The target is small ribosomal subunit protein uS11 from Cereibacter sphaeroides.

Target sequence: MARDKTRMKRKERKNIAAGVAHVNSSFNNTKILISDVQGNAISWSSAGTMGFKGSRKSTPYAAQMAAEDAAKKAQDHGMKTIEVEVQGPGSGRESALRALAAAGLNITSIRDVTPMAHNGCRPPKRRRV

Starting antibody Fv, numbered sequentially along each chain: VH: QVQLQESGPGLVKPSETLSLTCTVSGFSVSGNALHWVRQAPGKGLEWLGVIITKDLAQYNTPFTSRLTISVDTSKNQFSLKLSSVTAADTAVYYCARTRHFVFDHWGQGTLVTVSS VL: EIVLTQSPDFQSVTPKEKVTITCRASQSVSNALHWYQQKPDQSPKLLIKHASTLQSGIPSRFSGSGSGTDFTLTINSLEAEDAATYYCQQNNNYPWTFGQGTKLEIK

The predicted pose of the binder on its target:
Amino acid sequence: MARDKTRMKRKERKNIAAGVAHVNSSFNNTKILISDVQGNAISWSSAGTMGFKGSRKSTPYAAQMAAEDAAKKAQDHGMKTIEVEVQGPGSGRESALRALAAAGLNITSIRDVTPMAHNGCRPPKRRRV
Amino acid sequence: QVQLQESGPGLVKPSETLSLTCTVSGFSVSGNALHWVRQAPGKGLEWLGVIITKDLAQYNTPFTSRLTISVDTSKNQFSLKLSSVTAADTAVYYCARTRHFVFDHWGQGTLVTVSS
Amino acid sequence: EIVLTQSPDFQSVTPKEKVTITCRASQSVSNALHWYQQKPDQSPKLLIKHASTLQSGIPSRFSGSGSGTDFTLTINSLEAEDAATYYCQQNNNYPWTFGQGTKLEIK
Repeated sequence: MARDKTRMKRKERKNIAAGVAHVNSSFNNTKILISDVQGNAISWSSAGTMGFKGSRKSTPYAAQMAAEDAAKKAQDHGMKTIEVEVQGPGSGRESALRALAAAGLNITSIRDVTPMAHNGCRPPKRRRV
Repeated sequence: QVQLQESGPGLVKPSETLSLTCTVSGFSVSGNALHWVRQAPGKGLEWLGVIITKDLAQYNTPFTSRLTISVDTSKNQFSLKLSSVTAADTAVYYCARTRHFVFDHWGQGTLVTVSS
Repeated sequence: EIVLTQSPDFQSVTPKEKVTITCRASQSVSNALHWYQQKPDQSPKLLIKHASTLQSGIPSRFSGSGSGTDFTLTINSLEAEDAATYYCQQNNNYPWTFGQGTKLEIK
């Protein structure tokens, strides 16, 4: 049966009430990805996409701005409830958590999912100069 | 093995502060959402609040002026202080943890009686 | 605040019968509704999460259904050990709330 082109609708907002916020806080940046419970991306932001550069990307304020932006985008899709997975050693993870809560998302649980380093050994990058 | 255990005085006088501690083992109080829930004798469960980080807690509306939940990472404990108690605060108090959106572990509960 | 109203408050039930417990939310909680069992002098125990997902280790005679405002817990062949109080709980919004409970007894 041929699809009726008049039924091609404007893009619908997903009504996704629950999801997972993935907070990756590195020494240089804080990235926020908000997904549904199946892992499909709903929104994302980072200190870089909010316009912070250099050392300012690693600040608590930059993390706050990135978390606020990601939260607002997820709330536009109806999100109310999140579990938070935090990863990495950066200083912005507490600020990101506070910003997610301050935006009105109901944080139900948190987990530190930082990968275990296996002795932290990597071959040195070869310099090409 | 994950365990939570409530401790504190079983009897508190009216107008005083109820103070309880939950000692946890098998996980750190850091990086977990930790709750207090109470149950008056013969009554239902009442959520009191959650602490998510040392600086981020949420409280049930009737308790916002009287309740403080805090963490002590050095002892791996979190605590409840409820000020200005009355007989209506007599209950079994549970500490609990959430993972994956649900309470996955509860303490055994401790009865606190508010009486002269 | 979201009020959860369970029905019935109390039910005396013959073993092997089907039991249905309802939970109605004062506003939509989507699927953020969970069911707990509490036996006398015990901590609550999770049965059903996200309205309909059976928790690992819970017998298959328990099931949950519903979305939005109307939810049901079903026990499809009551056993003596199912005598307990059952609570629905929502965490779609702060504050988190429980239903008033449904006490099941064996006739």

All structures here are predicted, and effects on binding are computed from them rather than measured.

Q: What follows from D to E at VH position 55 with Y to L at VL position 94?

A: A large predicted loss, with no reliable pose. VH D55 only grazes target R98, whereas VL Y94 rests against target N106 and hydrogen-bonds to the target I107 backbone. Leucine's side chain cannot make that bond, a plausible cause, though neither change is tested alone.

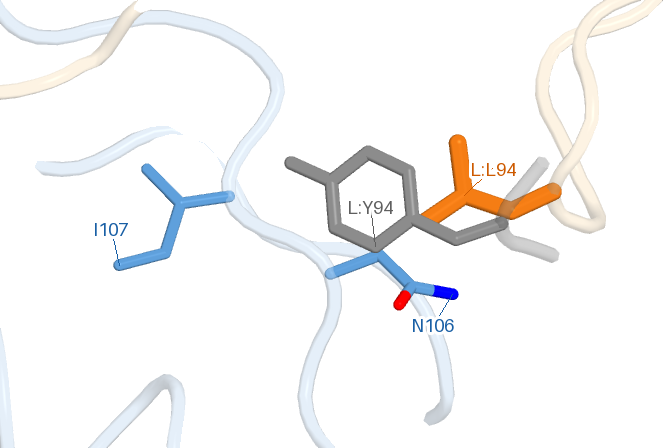
Y to L at VL position 94, with the old side chain gray, the new one orange, and target N106 and I107 blue. Throughout, dashed lines are the polar contacts of just the one model drawn; the description keeps to bonds found in a majority of the models.

Q: What about H to R at VH position 100 with F to H at VH position 101?

A: Computed binding goes up, and both changes are kept. VH R100 retains a backbone hydrogen bond to target E83 and adds one to target S109, though histidine's other bond to target E83 goes. VH H101 gives up phenylalanine's contacts with target V37 and T81 but hydrogen-bonds to target T108 and S109. The added bonds along this strand may outweigh the lost packing.

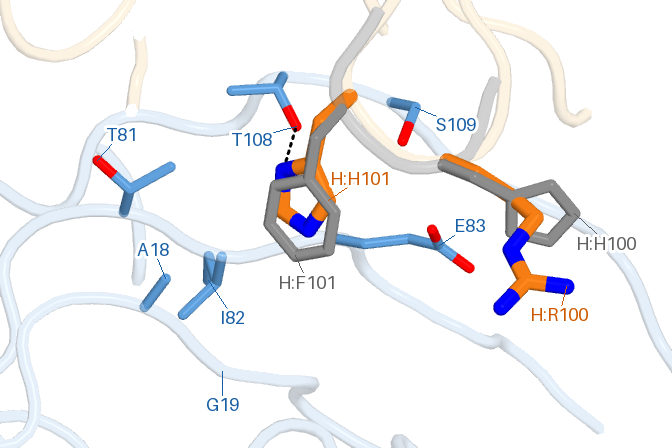
H to R at VH position 100 and F to H at 101, near target T81, E83, T108 and S109.

Q: How does I to F at VH position 52 fare with W to Y at VL position 96?

A: It ranks far below the best design so far and has no dependable pose. Beforehand, VH I52 nestles against target I107 and I110, while VL W96 hydrogen-bonds to target N106 and touches target T108. A bulkier group at the first site or a smaller ring at the second could spoil the fit.

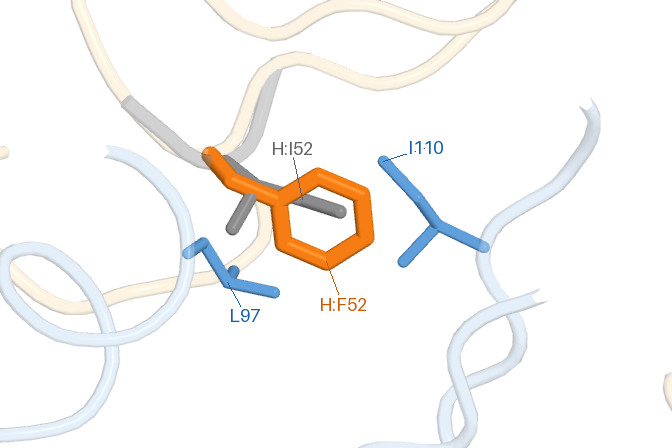
I to F at VH position 52 near target L97 and I110, with the earlier binder overlaid on the new pose.

Q: What comes of T to H at VH position 53 with H to W at VH position 101?

A: Computed binding drops sharply, and the binder's placement becomes uncertain. Before the change, VH T53 touches target E94, and VH H101 fits against target I82, E83 and T108. Both replacements are larger, so crowding at either site is possible.

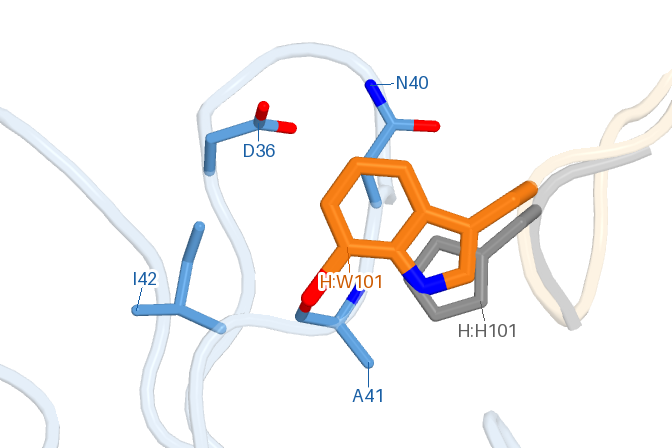
H to W at VH position 101 near target D36, N40, A41 and I42, with the earlier binder overlaid.

Q: And T to Q at VH position 98 with W to H at VL position 96?

A: This is a much poorer predicted binder, without a trustworthy pose. The changes put two hydrogen bonds at risk, from VH T98 to the target T108 backbone and from VL W96 to target N106. Both replacements can donate such bonds, but perhaps not at the needed distances.

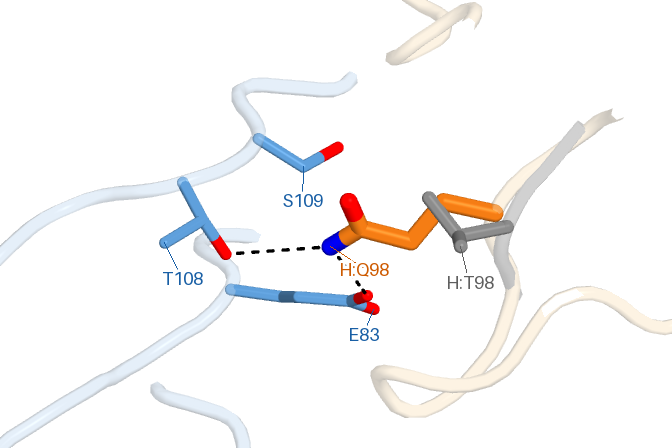
T to Q at VH position 98 near target E83, T108 and S109, with the earlier binder overlaid.

Q: What does K to R at VH position 54 do alone?

A: It ranks lower, although neither side chain steadily touches the target. Elsewhere, VH T53, L56 and H101 lose packing against target E94, L97 and T108 respectively, while gains include a salt bridge from VH R100 to target E85. These mixed, indirect effects give no clear explanation.

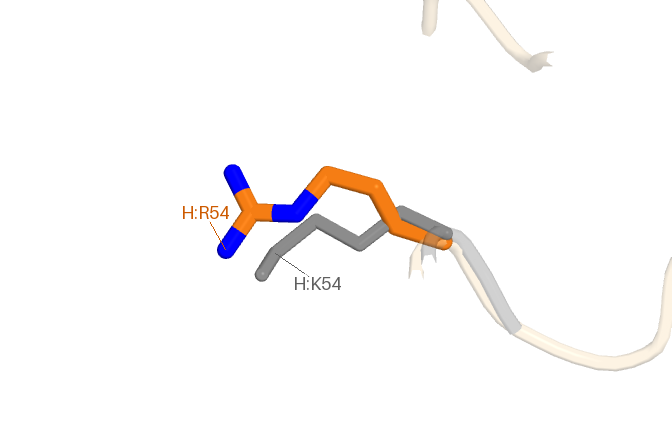
K to R at VH position 54, with the earlier binder overlaid and no target residue near enough to draw.

Q: What follows from H to F at VH position 101 with N to L at VL position 92?

A: A predicted gain, so both join VH R100 in the best design so far. VH F101 gives up histidine's hydrogen bonds but extends its packing to target G19, V20, V37 and T81. VL L92 keeps a backbone bond to target N106, adds one to target T81, and lies against target A17 and K80. Broader nonpolar contact probably helps, but neither change can claim the credit alone.

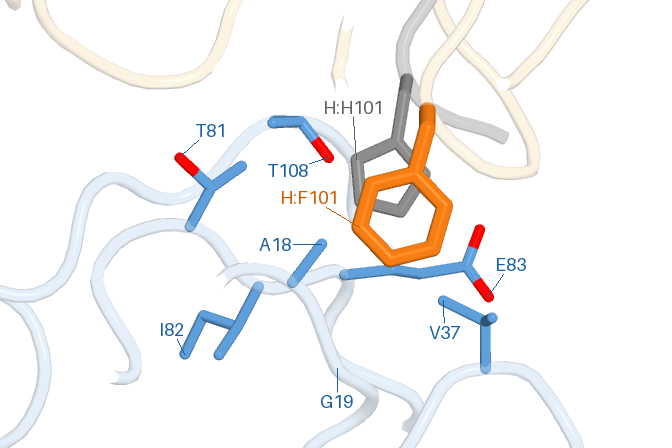
H to F at VH position 101, among target G19, V37, T81, I82, E83 and T108.

Q: How does F to H at VH position 101 fare with Y to F at VL position 94?

A: Computed binding goes down. The pose shifts, and VH H101 bonds to the target G19 backbone but leaves target V20, V37 and T108. Lacking a hydroxyl, VL F94 loses the bond to target I107 and moves from target N106 to T108. Since VH H101 appears in an earlier predicted gain, its effect may depend on the accompanying changes.

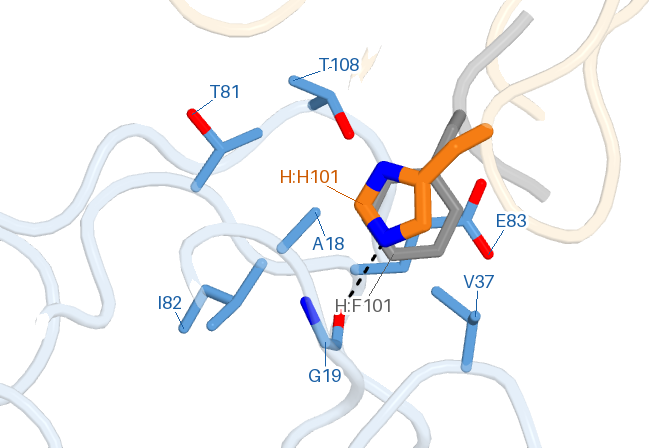
F to H at VH position 101, among target G19, V37, T81, I82, E83 and T108.

Q: What about R to H at VH position 100 alone?

A: Predicted binding holds about level, and arginine stays. The backbone bond to target E83 survives, and histidine touches target R111 without arginine's like-charge repulsion. The backbone may matter more here than the choice between these side chains.

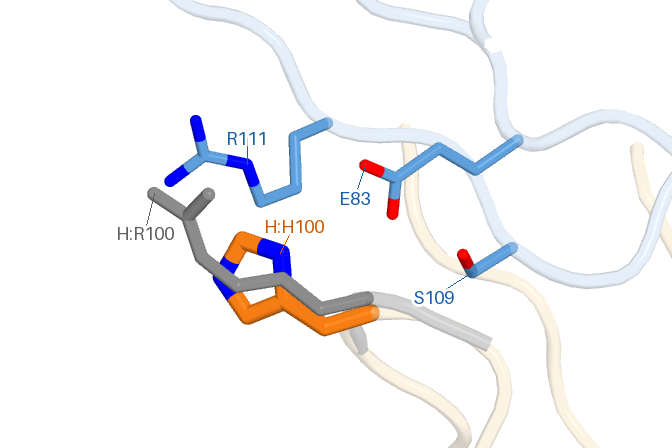
R to H at VH position 100, beside target E83, S109 and R111.

Q: What comes of I to Y at VH position 52 with R to Y at VH position 99?

A: The variant ranks far lower, with no settled pose. VH R99 lies against target R111 despite their shared charge, so removing that charge could bring relief. Any such benefit seems outweighed, perhaps because tyrosine fits poorly where VH I52 meets target I107 and I110.

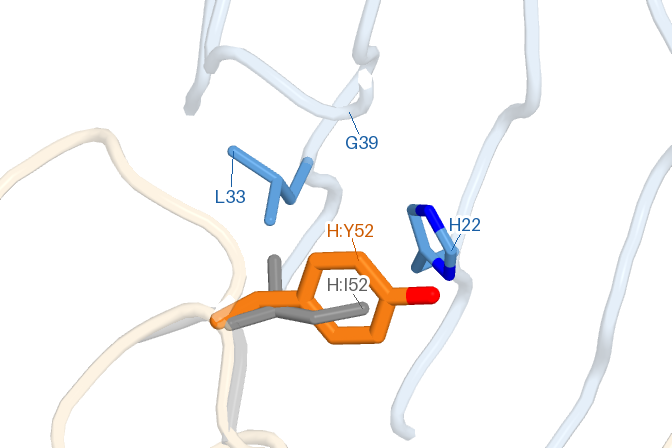
I to Y at VH position 52 near target H22, L33 and G39, with the earlier binder overlaid.

Q: And I to W at VH position 52 with R to N at VH position 100?

A: The predicted loss is large and the pose unreliable. Asparagine could in principle keep VH R100's backbone bond to target E83, so suspicion falls on tryptophan's bulk beside target I107 and I110. The pairing leaves this unproven.

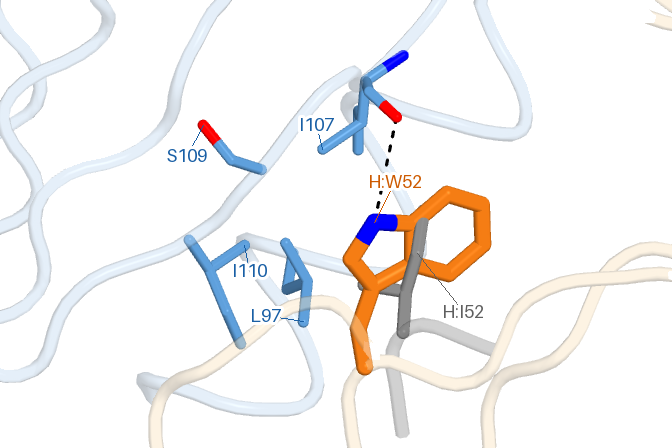
I to W at VH position 52, near target L97, I107, S109 and I110.

Q: What does W to F at VL position 96 do alone?

A: It ranks about the same, so tryptophan remains. Either ring rests against target T108. Elsewhere, VH D55 gains a salt bridge to target R98 and VH T53 and L56 reach target L97, while VL L92 leaves target K80. A smaller nonpolar ring apparently suffices.

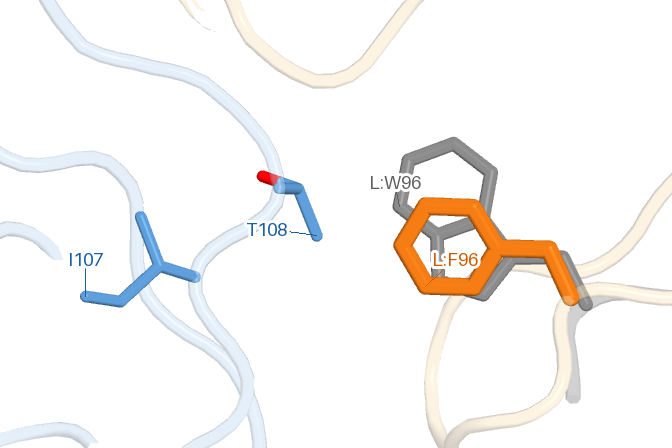
W to F at VL position 96, beside target I107 and T108.

Q: What about N to T at VL position 91?

A: Computed binding rises greatly, and the change is kept. VL N91 makes a backbone hydrogen bond to target T81, which threonine only brushes. The pose shifts: VH I52 moves to target T108 and S109, VH R100 reaches target V20, and VH T98 loses its bond to target T108. The short, branched side chain may allow better seating, but similar shifts accompany the predicted loss with VH H101 and VL F94, so contacts alone do not explain the gain.

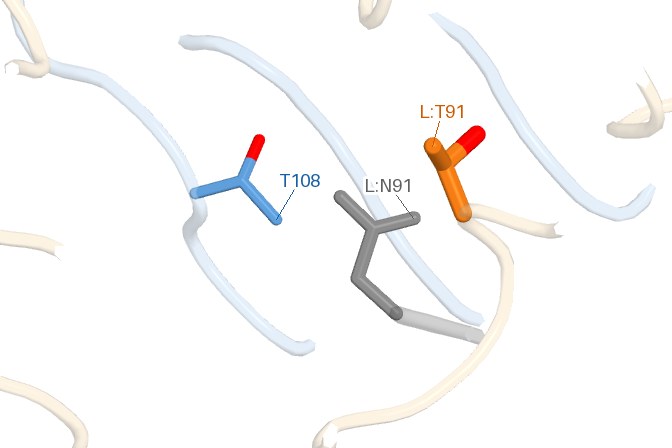
N to T at VL position 91, near target T108.

Q: How does I to Y at VH position 52 fare with R to E at VH position 100?

A: It is a far poorer predicted binder, with no credible pose. In the best design so far, VH R100 forms salt bridges with target E83 and E85, which would probably repel glutamate. Tyrosine may also crowd target T108 and S109, and the two effects cannot be separated.

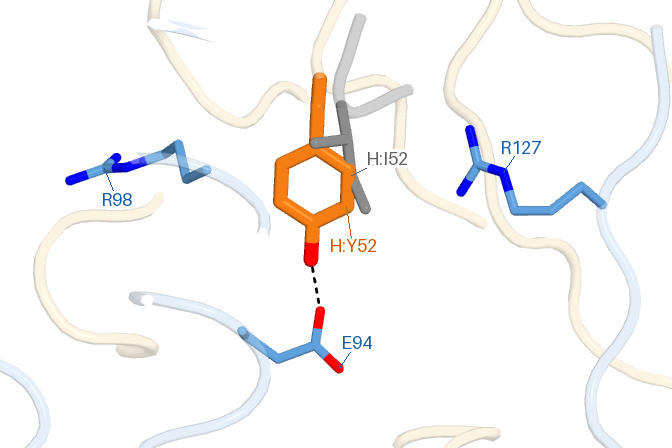
I to Y at VH position 52 near target E94, R98 and R127, with the earlier binder overlaid.

The best design overall carries VH R100, VL T91 and VL L92, and ranks far above the start with a confidently predicted interface: VH: QVQLQESGPGLVKPSETLSLTCTVSGFSVSGNALHWVRQAPGKGLEWLGVIITKDLAQYNTPFTSRLTISVDTSKNQFSLKLSSVTAADTAVYYCARTRRFVFDHWGQGTLVTVSS VL: EIVLTQSPDFQSVTPKEKVTITCRASQSVSNALHWYQQKPDQSPKLLIKHASTLQSGIPSRFSGSGSGTDFTLTINSLEAEDAATYYCQQTLNYPWTFGQGTKLEIK

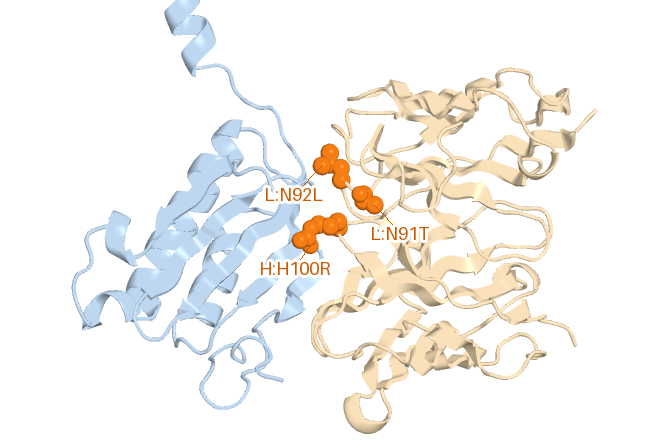
The final complex, with the target pale blue, the binder pale orange and side chains changed from the start as orange spheres.

The predictions favor an interface built around the target strands bearing T81 to E85 and S109 to R111, plus neighboring T108. At its center, phenylalanine at VH position 101 spreads across target V37, T81, I82, E83 and T108. Arginine at VH position 100 pairs with target E83 and E85, though histidine does about as well in an earlier pose. Around them, the predictions favor isoleucine at VH position 52, tyrosine at VL position 94, tryptophan or phenylalanine at VL position 96, and leucine at VL position 92 against target A17. Small, branched threonine at VL position 91 gives the only predicted gain traced to a single change.

The predictions argue against aromatic rings at VH position 52 and, more tentatively, glutamate at VH position 100, tryptophan at VH position 101 and replacing VL Y94, all seen only in paired changes. Arginine at VH position 54 ranks lower on its own.